Nanobody swaps against chymotrypsin inhibitor-2A

A proline juts from the loop between a helix and a strand in subtilisin-chymotrypsin inhibitor-2A of Aegilops tauschii, marking one edge of the site this nanobody faces. Every structure here, and every gain, loss or tie, is a computed estimate rather than a measurement.

Target: MSTGKTSWPELVGTQTNPGLVIINHDRPDLQIVLLQVGTTVSPPGYHAERVAVFFDEQTGLIAAVPAVG

Starting nanobody: QVQLVESGGGLVQPGGSLRLSCAASGFVSSIVFMAWFRQAPGKEREGVSWLILSDDSTTYVDSVKDRFTISRHNANNTVYLQMNMLKPEDTAIYYCAALRPVDLGGYGILSRYWGQGTQVTVSS

Folding the sequences together gives this model.
């Protein structure tokens, strides 16, 4: 388990659901927020307990680096 | 909104086997994955195995790989953990978890639900 990991650049372009499992394995303490690419709404501010995962609904792939904040 | 009930724990000798069950009820239709976690005395709760419900793909931590198998029964939304070749270091409370998105007006939060836990003790 990688305590303190804050960024998953290796997940960009990989399938969303396996990526969520990887994040949950590495940081089970984090709240995962799912955002479809192209949506105009995102949660405001910076939160140390939160990781945003942008996914492309048409491809099923993670579209941006998941990162804490 | 999701209820999880674990069963199947107990006392077993080293080298033995146990099968844990986790029955999910409530809003189960959108669960992304289910998982088994465990917590040994004095340690943090750690992930053991994951099952993605859309395609039944599985993931295991290295310490249980080739000894534990996660699987499910589609009709009852029940997930199993078959534990073989058990070792004293597998002694822990085992928790079932389910993770599903909850829509919050333009984005989703992957909400986490836990069961009550079931004790597994591996001792001679």
């Amino acid at each position: 388990m990688s305590t303190g990991k804050t960024s998953w650049p290796e997940l960009v372009g990989t399938q969303t659901n396996p990526g969520l499992v990887i994040i949950n394995h590495d940081r089970p303490d984090l709240q995962i927020v799912l955002l479809q690419v192209g949506t105009t709404v995102s949660p405001p501010g910076y939160h140390a307990e939160r990781v945003a995962v942008f996914f492309d609904e048409q491809t099923g792939l993670i579209a941006a680096v998941p990162a804490v904040g | 909104q999701v209820q999880l009930v674990e069963s199947g724990g107990g006392l077993v000798q080293p080298g033995g086997s146990l099968r844990l069950s986790c029955a999910a009820s409530g809003f189960v239709s959108s669960i992304v994955f289910m998982a088994w976690f465990r917590q040994a005395p004095g340690k943090e709760r750690e992930g053991v195995s994951w099952l993605i419900l859309s395609d039944d793909s599985t993931t295991y931590v290295d310490s249980v790989k080739d000894r534990f198998t996660i699987s499910r029964h589609n009709a009852n939304n029940t997930v199993y953990l078959q534990m073989n070749m058990l070792k004293p270091e597998d002694t822990a409370i085992y928790y079932c978890a389910a993770l599903r998105p909850v829509d919050l007006g333009g984005y989703g939060i992957l909400s986490r639900y836990w069961g009550q836990g079931t004790q597994v003790t591996v001792s001679s």

Numbering is sequential along each chain, not an antibody scheme. Residues belong to the nanobody unless marked as the target's.

Initially, V32 and F33 of CDR1 and W50 and I52 of CDR2 cover the target helix, while framework F37 meets that proline, target P28. CDR3 follows the target strand from Q31 to L35. Each design is built on, and compared with, the best so far, called the working design.

1. Problem: Is the F33L, G105W, L110Y, R112W variant predicted to bind worse than the working design? Solution: Yes, far worse. No reliable pose emerges. The swaps shrink F33, which covers target L20, V21 and N24, enlarge L110 against target L20 and I32, and remove the arginine that hydrogen-bonds to target P28. Any could contribute.

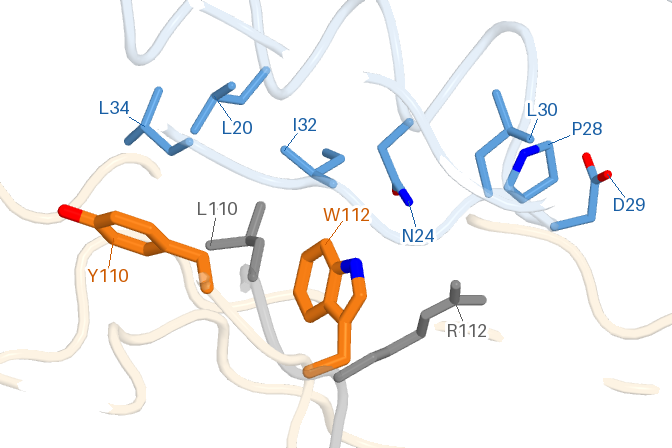
L110Y and R112W near target L20, P28 and I32, with old side chains gray, new ones orange and target residues blue. Each close-up shows one of several predicted models, with close polar atoms joined by dashes; the text goes by what most predictions agree on, which may be fewer bonds.

2. Problem: Predict the consequence of S54Q and L110V for target engagement. Solution: Probably much weaker engagement, with no dependable pose. S54 only grazes target N17, whereas L110 packs against target I32 and pairs with its backbone. The shorter valine may fill that space poorly.

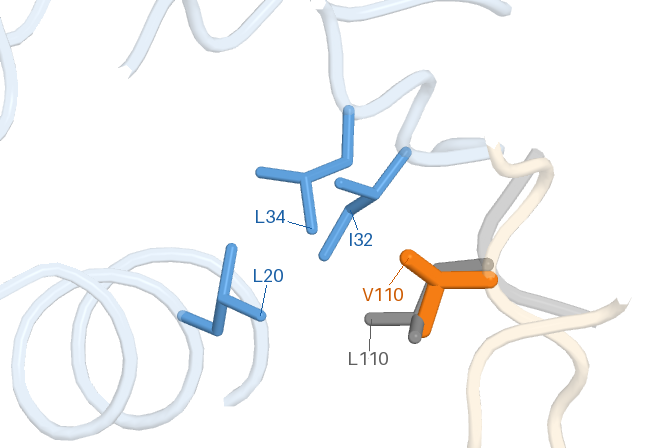
L110V beside target L20, I32 and L34.

3. Problem: Are G105S, G106K, G108E and L110F together beneficial, detrimental or neutral? Solution: Detrimental, by prediction. E108 and F110 keep their backbone hydrogen bonds and add packing on target L34, so lost contacts hardly explain it. Replacing three glycines may strain CDR3.

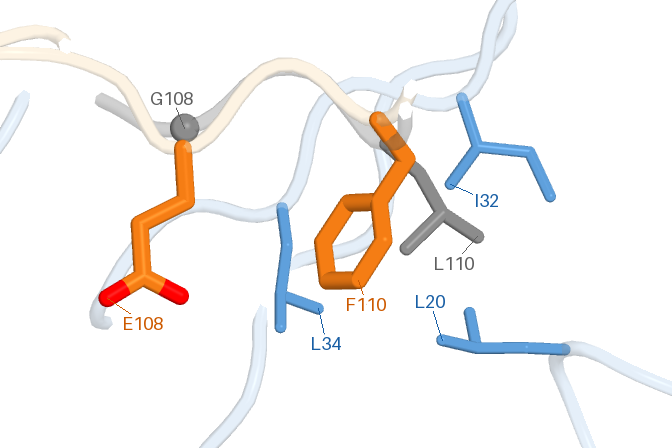
L110F and G108E beside target L20, I32 and L34.

4. Problem: Evaluate how V32S and R112Q affect this binder. Solution: It probably outperforms the working design, and replaces it. S32 gives up valine's packing on target N17, and Q112 merely brushes target N24 and P28, losing arginine's hydrogen bond. These thinner contacts do not explain the gain.

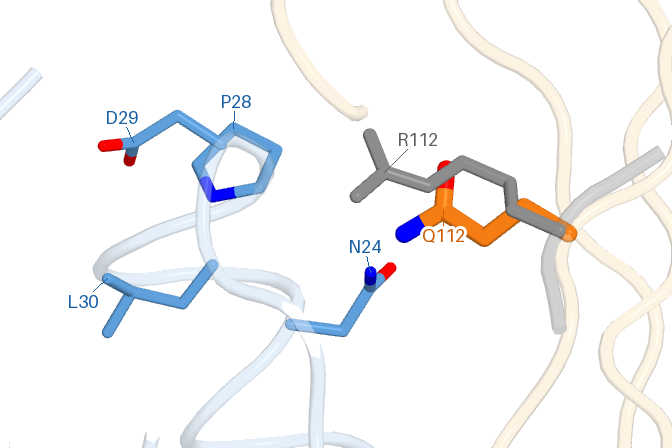
R112Q near target N24 and P28.

5. Problem: Do F33Y and S111R weaken or strengthen the predicted grip? Solution: They weaken it greatly, leaving no trustworthy pose. Tyrosine adds a hydroxyl to a ring lying against greasy target L20 and V21. Arginine adds bulk and charge where serine skims target Q31. Either may fit badly.

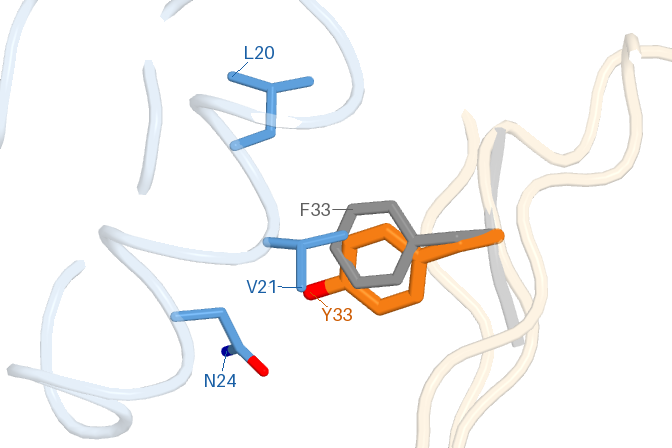
F33Y against target L20, V21 and N24.

6. Problem: Is the L99R, Y107I, G108S, S111N variant predicted to bind worse? Solution: Yes, far worse. The pose shifts: position 107 leaves target V33, L35 and P43 for target V21 and N24. S108 lacks glycine's backbone bond to target L34, and L110 loses its packing. New contact between R99 and target V33 apparently cannot compensate.

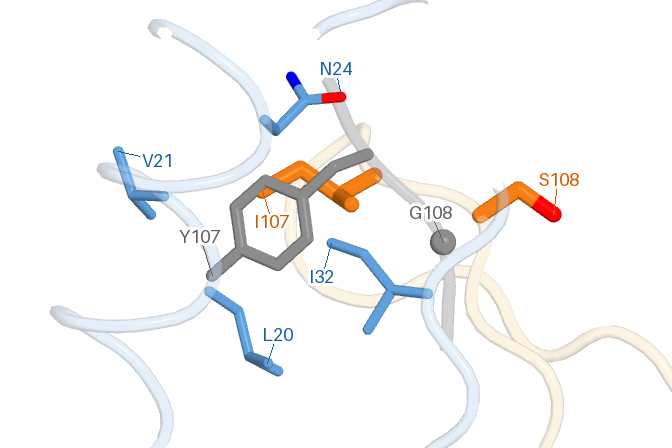
Y107I and G108S near target V21 and N24, with the old binder laid onto the new pose.

7. Problem: Predict the consequence of P101V and G108R. Solution: Probably much weaker engagement, without a credible pose. P101 scarcely reaches target L34, while G108 bonds to its backbone. Losing proline's stiffness or adding charge beside that leucine might unsettle CDR3.

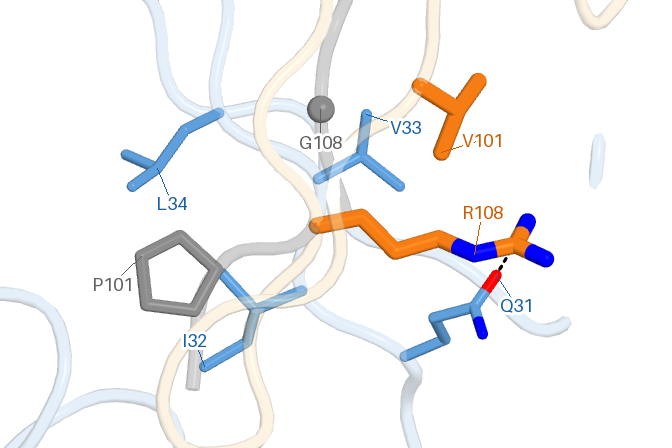
G108R and P101V near target V33 and L34.

8. Problem: Choose one label for S32P with F33W: beneficial, detrimental or neutral. Solution: Strongly detrimental in the prediction, which finds no settled pose. Proline constrains CDR1 near target N17, and tryptophan may be too large for phenylalanine's seat on the helix.

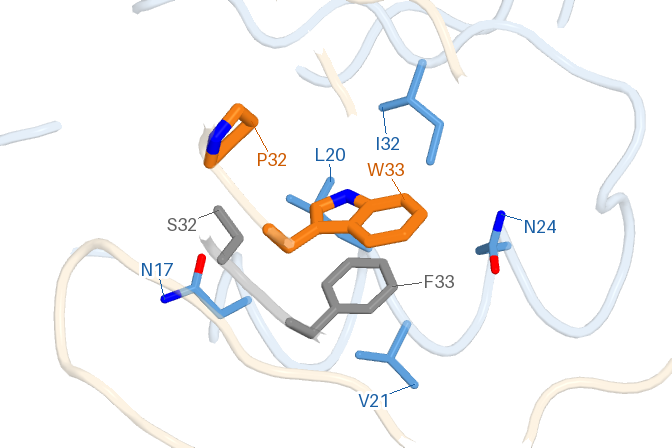
F33W and S32P near target N17, L20, V21 and N24.

9. Problem: Evaluate S32V, L99Q, L104S and G108Y. Solution: This design probably outperforms the working design, and is carried forward. V32 again packs on target N17, and Y108 keeps the backbone bond to target L34, so that bond does not require glycine. Y107 gains target V41 and S42, though L110 loses a bond to target Q31. Q99 barely meets the target and S104 makes no lasting contact. No single swap can be credited.

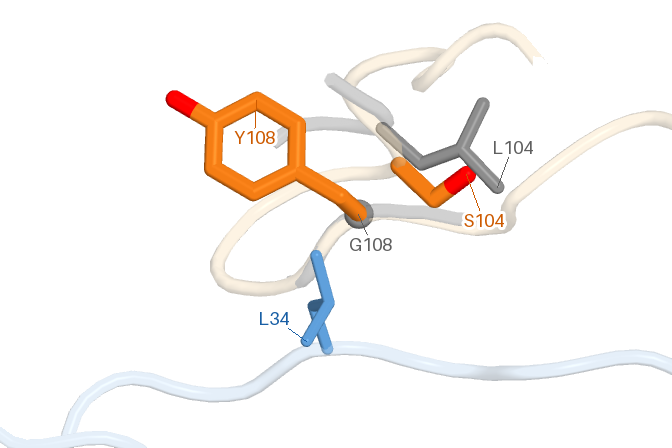
G108Y and L104S, with target L34.

10. Problem: Do Y108L and S111P weaken or strengthen the predicted grip? Solution: They weaken it severely, and no pose is convincing. Y108 binds target L34 through its backbone, which leucine could also do. S111 has no steady contact, but proline there might distort the neighboring strand pairing.

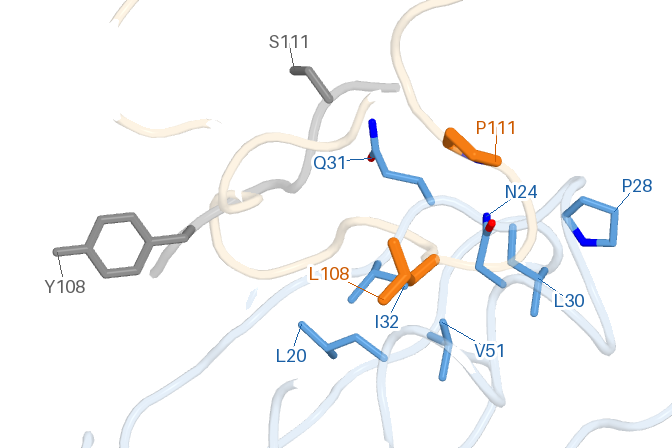
Y108L and S111P near target Q31 and I32, with the variant laid onto the earlier pose.

11. Problem: Is the F33R, G105L variant predicted to bind worse? Solution: Yes, far worse, with no reliable pose. A charged, flexible arginine seems a poor substitute for the ring on target L20 and V21, although leucine may also crowd the turn near target V41.

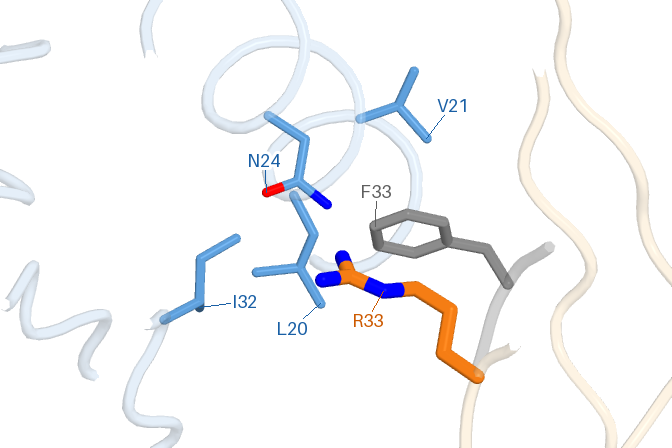
F33R against target L20, V21 and N24.

12. Problem: Predict the consequence of P101A and Q112K. Solution: Probably stronger engagement, and this becomes the working design. Q112 has been hydrogen-bonding to target N24; K112 instead reaches the backbone of target P28 and D29, whose carbonyls suit its amino group. L110 regains its bond to target Q31. Position 101 makes no steady contact either way, but alanine could help through loop shape.

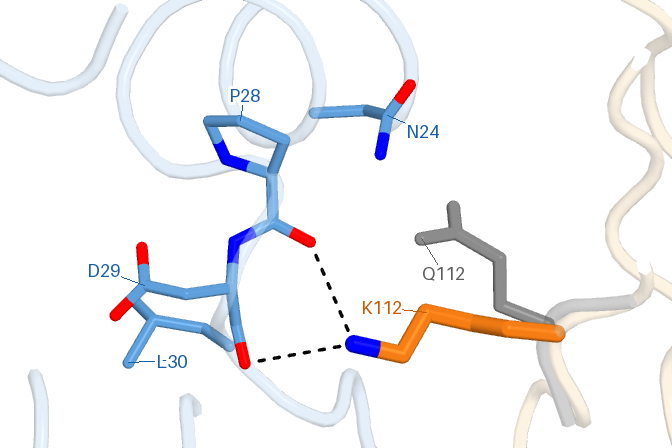
Q112K near target N24, P28 and D29.

13. Problem: Are V32S and I109F beneficial, detrimental or neutral? Solution: Strongly detrimental, as modelled. S32 lets go of target N17, while F109 keeps target Q31 and adds target V33. Since V32S is part of the gain in design 4, suspicion falls on the bulky ring, though the background differs.

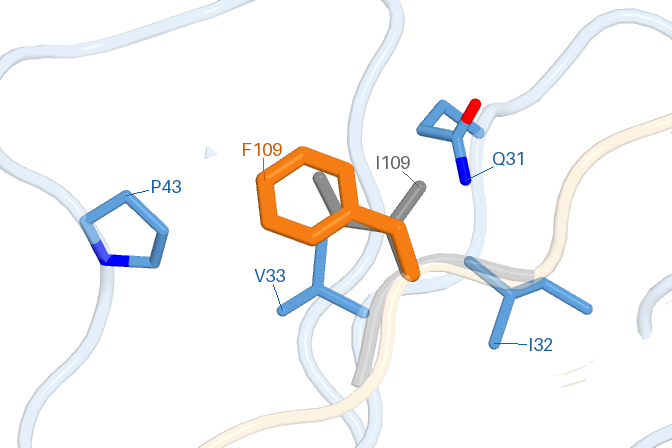
I109F beside target Q31 and V33.

14. Problem: Evaluate G105R, Y107R, Y108L and K112R. Solution: This design probably underperforms the working design. R107 keeps tyrosine's packing on target V33, L35 and P43, but trades packing on target V41 for a backbone bond. L108 still pairs with target L34, R112 still bonds to target P28, and R105 finds no steady partner. Charge may suit the hydrophobic patch less than a ring does.

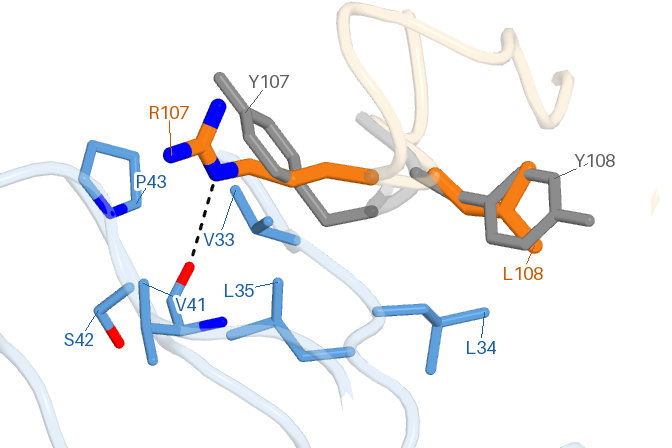
Y107R and Y108L near target V33, L34, L35, V41 and P43.

15. Problem: Do I52G, G106H, Y108K and K112F weaken or strengthen the predicted grip? Solution: They weaken it sharply, leaving the pose uncertain. Glycine removes the side chain covering target N17, P18 and V21, and phenylalanine cannot donate lysine's hydrogen bonds. Both losses plausibly matter.

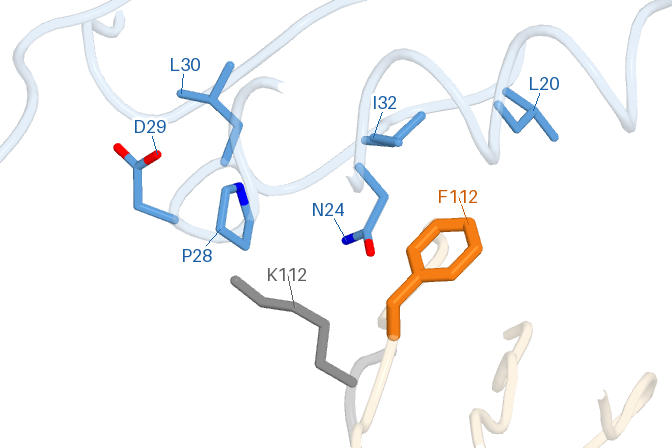
K112F near target P28 and D29.

16. Problem: Is the F33H, Y107L variant predicted to bind worse? Solution: Yes, far worse. H33 keeps target V21 and N24 but loses target L20. L107 keeps target V33 and L35 but falls short of target V41 and P43. A new bond from S54 to target N17 seems unable to offset the reduced hydrophobic cover.

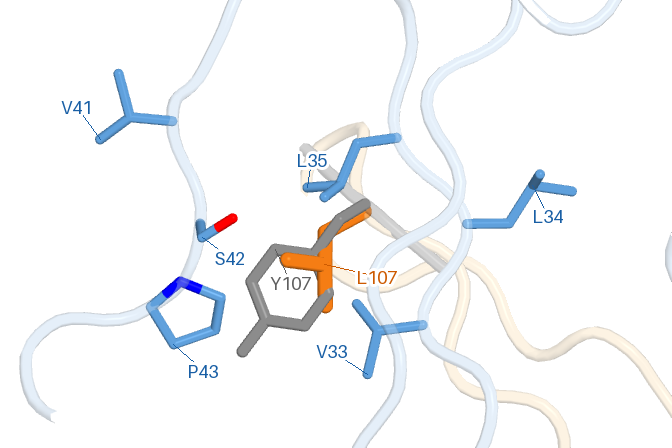
Y107L near target V33, L35, V41 and P43.

17. Problem: Predict the consequence of F33V, I52L, I109L and K112V. Solution: Probably much weaker engagement, with no dependable pose. The valines remove the ring on the helix and the donor to target P28 and D29. The leucines reshape side chains packed on target P18 and Q31. Hydrophobicity alone appears insufficient.

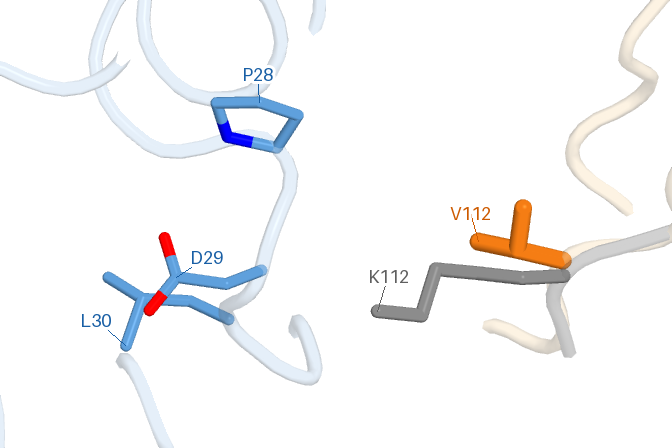
K112V near target P28 and D29, with the variant laid onto the earlier pose.

18. Problem: Are F33L, Y107R, Y108F and L110I beneficial, detrimental or neutral? Solution: Strongly detrimental by computation, with no credible pose. Y107R and a swap at 108 retain a pose in design 14, which hints at the lost F33 ring or the altered branching against target I32.

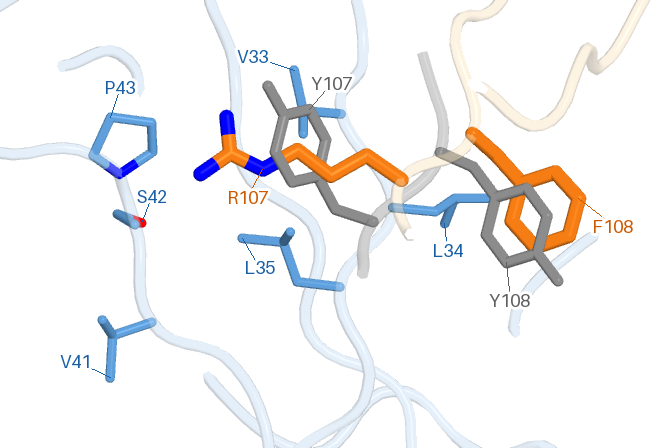
Y107R and Y108F near target V33, L34 and L35.

19. Problem: Evaluate F33Y, G105N, I109P and L110F. Solution: This design probably underperforms by a wide margin, and no pose is trustworthy. Proline replaces the isoleucine on target Q31 and may bend the segment paired with the target strand. The hydroxyl added at 33 is another suspect.

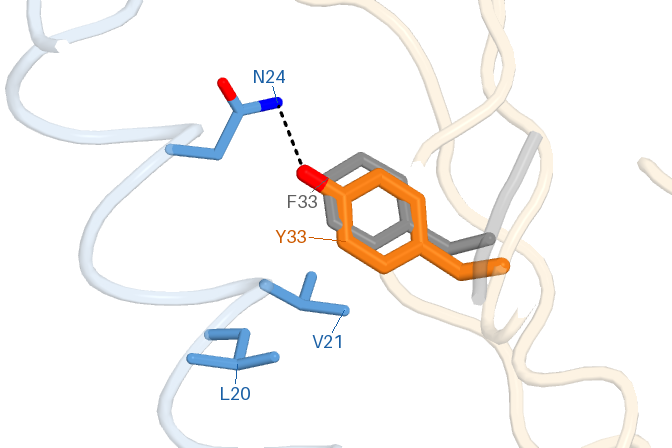
F33Y beside target L20, V21 and N24.

The best overall is design 12, which differs from the start by L99Q, P101A, L104S, G108Y and R112K. It is predicted to bind far better, with a confidently modelled interface.

Final nanobody: QVQLVESGGGLVQPGGSLRLSCAASGFVSSIVFMAWFRQAPGKEREGVSWLILSDDSTTYVDSVKDRFTISRHNANNTVYLQMNMLKPEDTAIYYCAAQRAVDSGGYYILSKYWGQGTQVTVSS

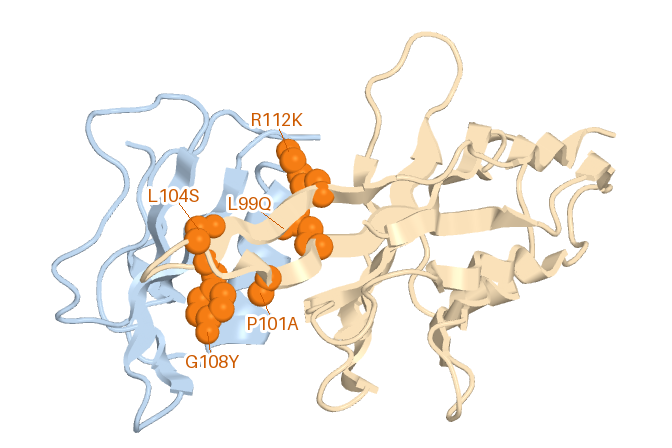
The final complex, with the target pale blue, the binder pale orange and side chains that differ from the start as orange spheres.

The predictions favor hydrophobic cover on the target helix: F33 on target L20, V21 and N24, and I52 on target N17, P18 and V21. W50, bonded to target N24, and F37, on target P28, contribute contacts but are never varied.

Along the target strand, they favor backbone pairing from position 108 to target L34 and from L110 to target I32, with isoleucine at 109 and tyrosine at 107 spanning target V33, L35, V41 and P43. Tyrosine is accepted at 108. Position 112 appears to want a polar donor, with lysine in the best design.

The predictions disfavor replacing F33, Y107, I109 or L110, putting hydrophobic residues at 112, and introducing proline near the paired strand. Because every swap comes with others, these preferences remain inferences, and extra contacts alone do not ensure a better predicted binder.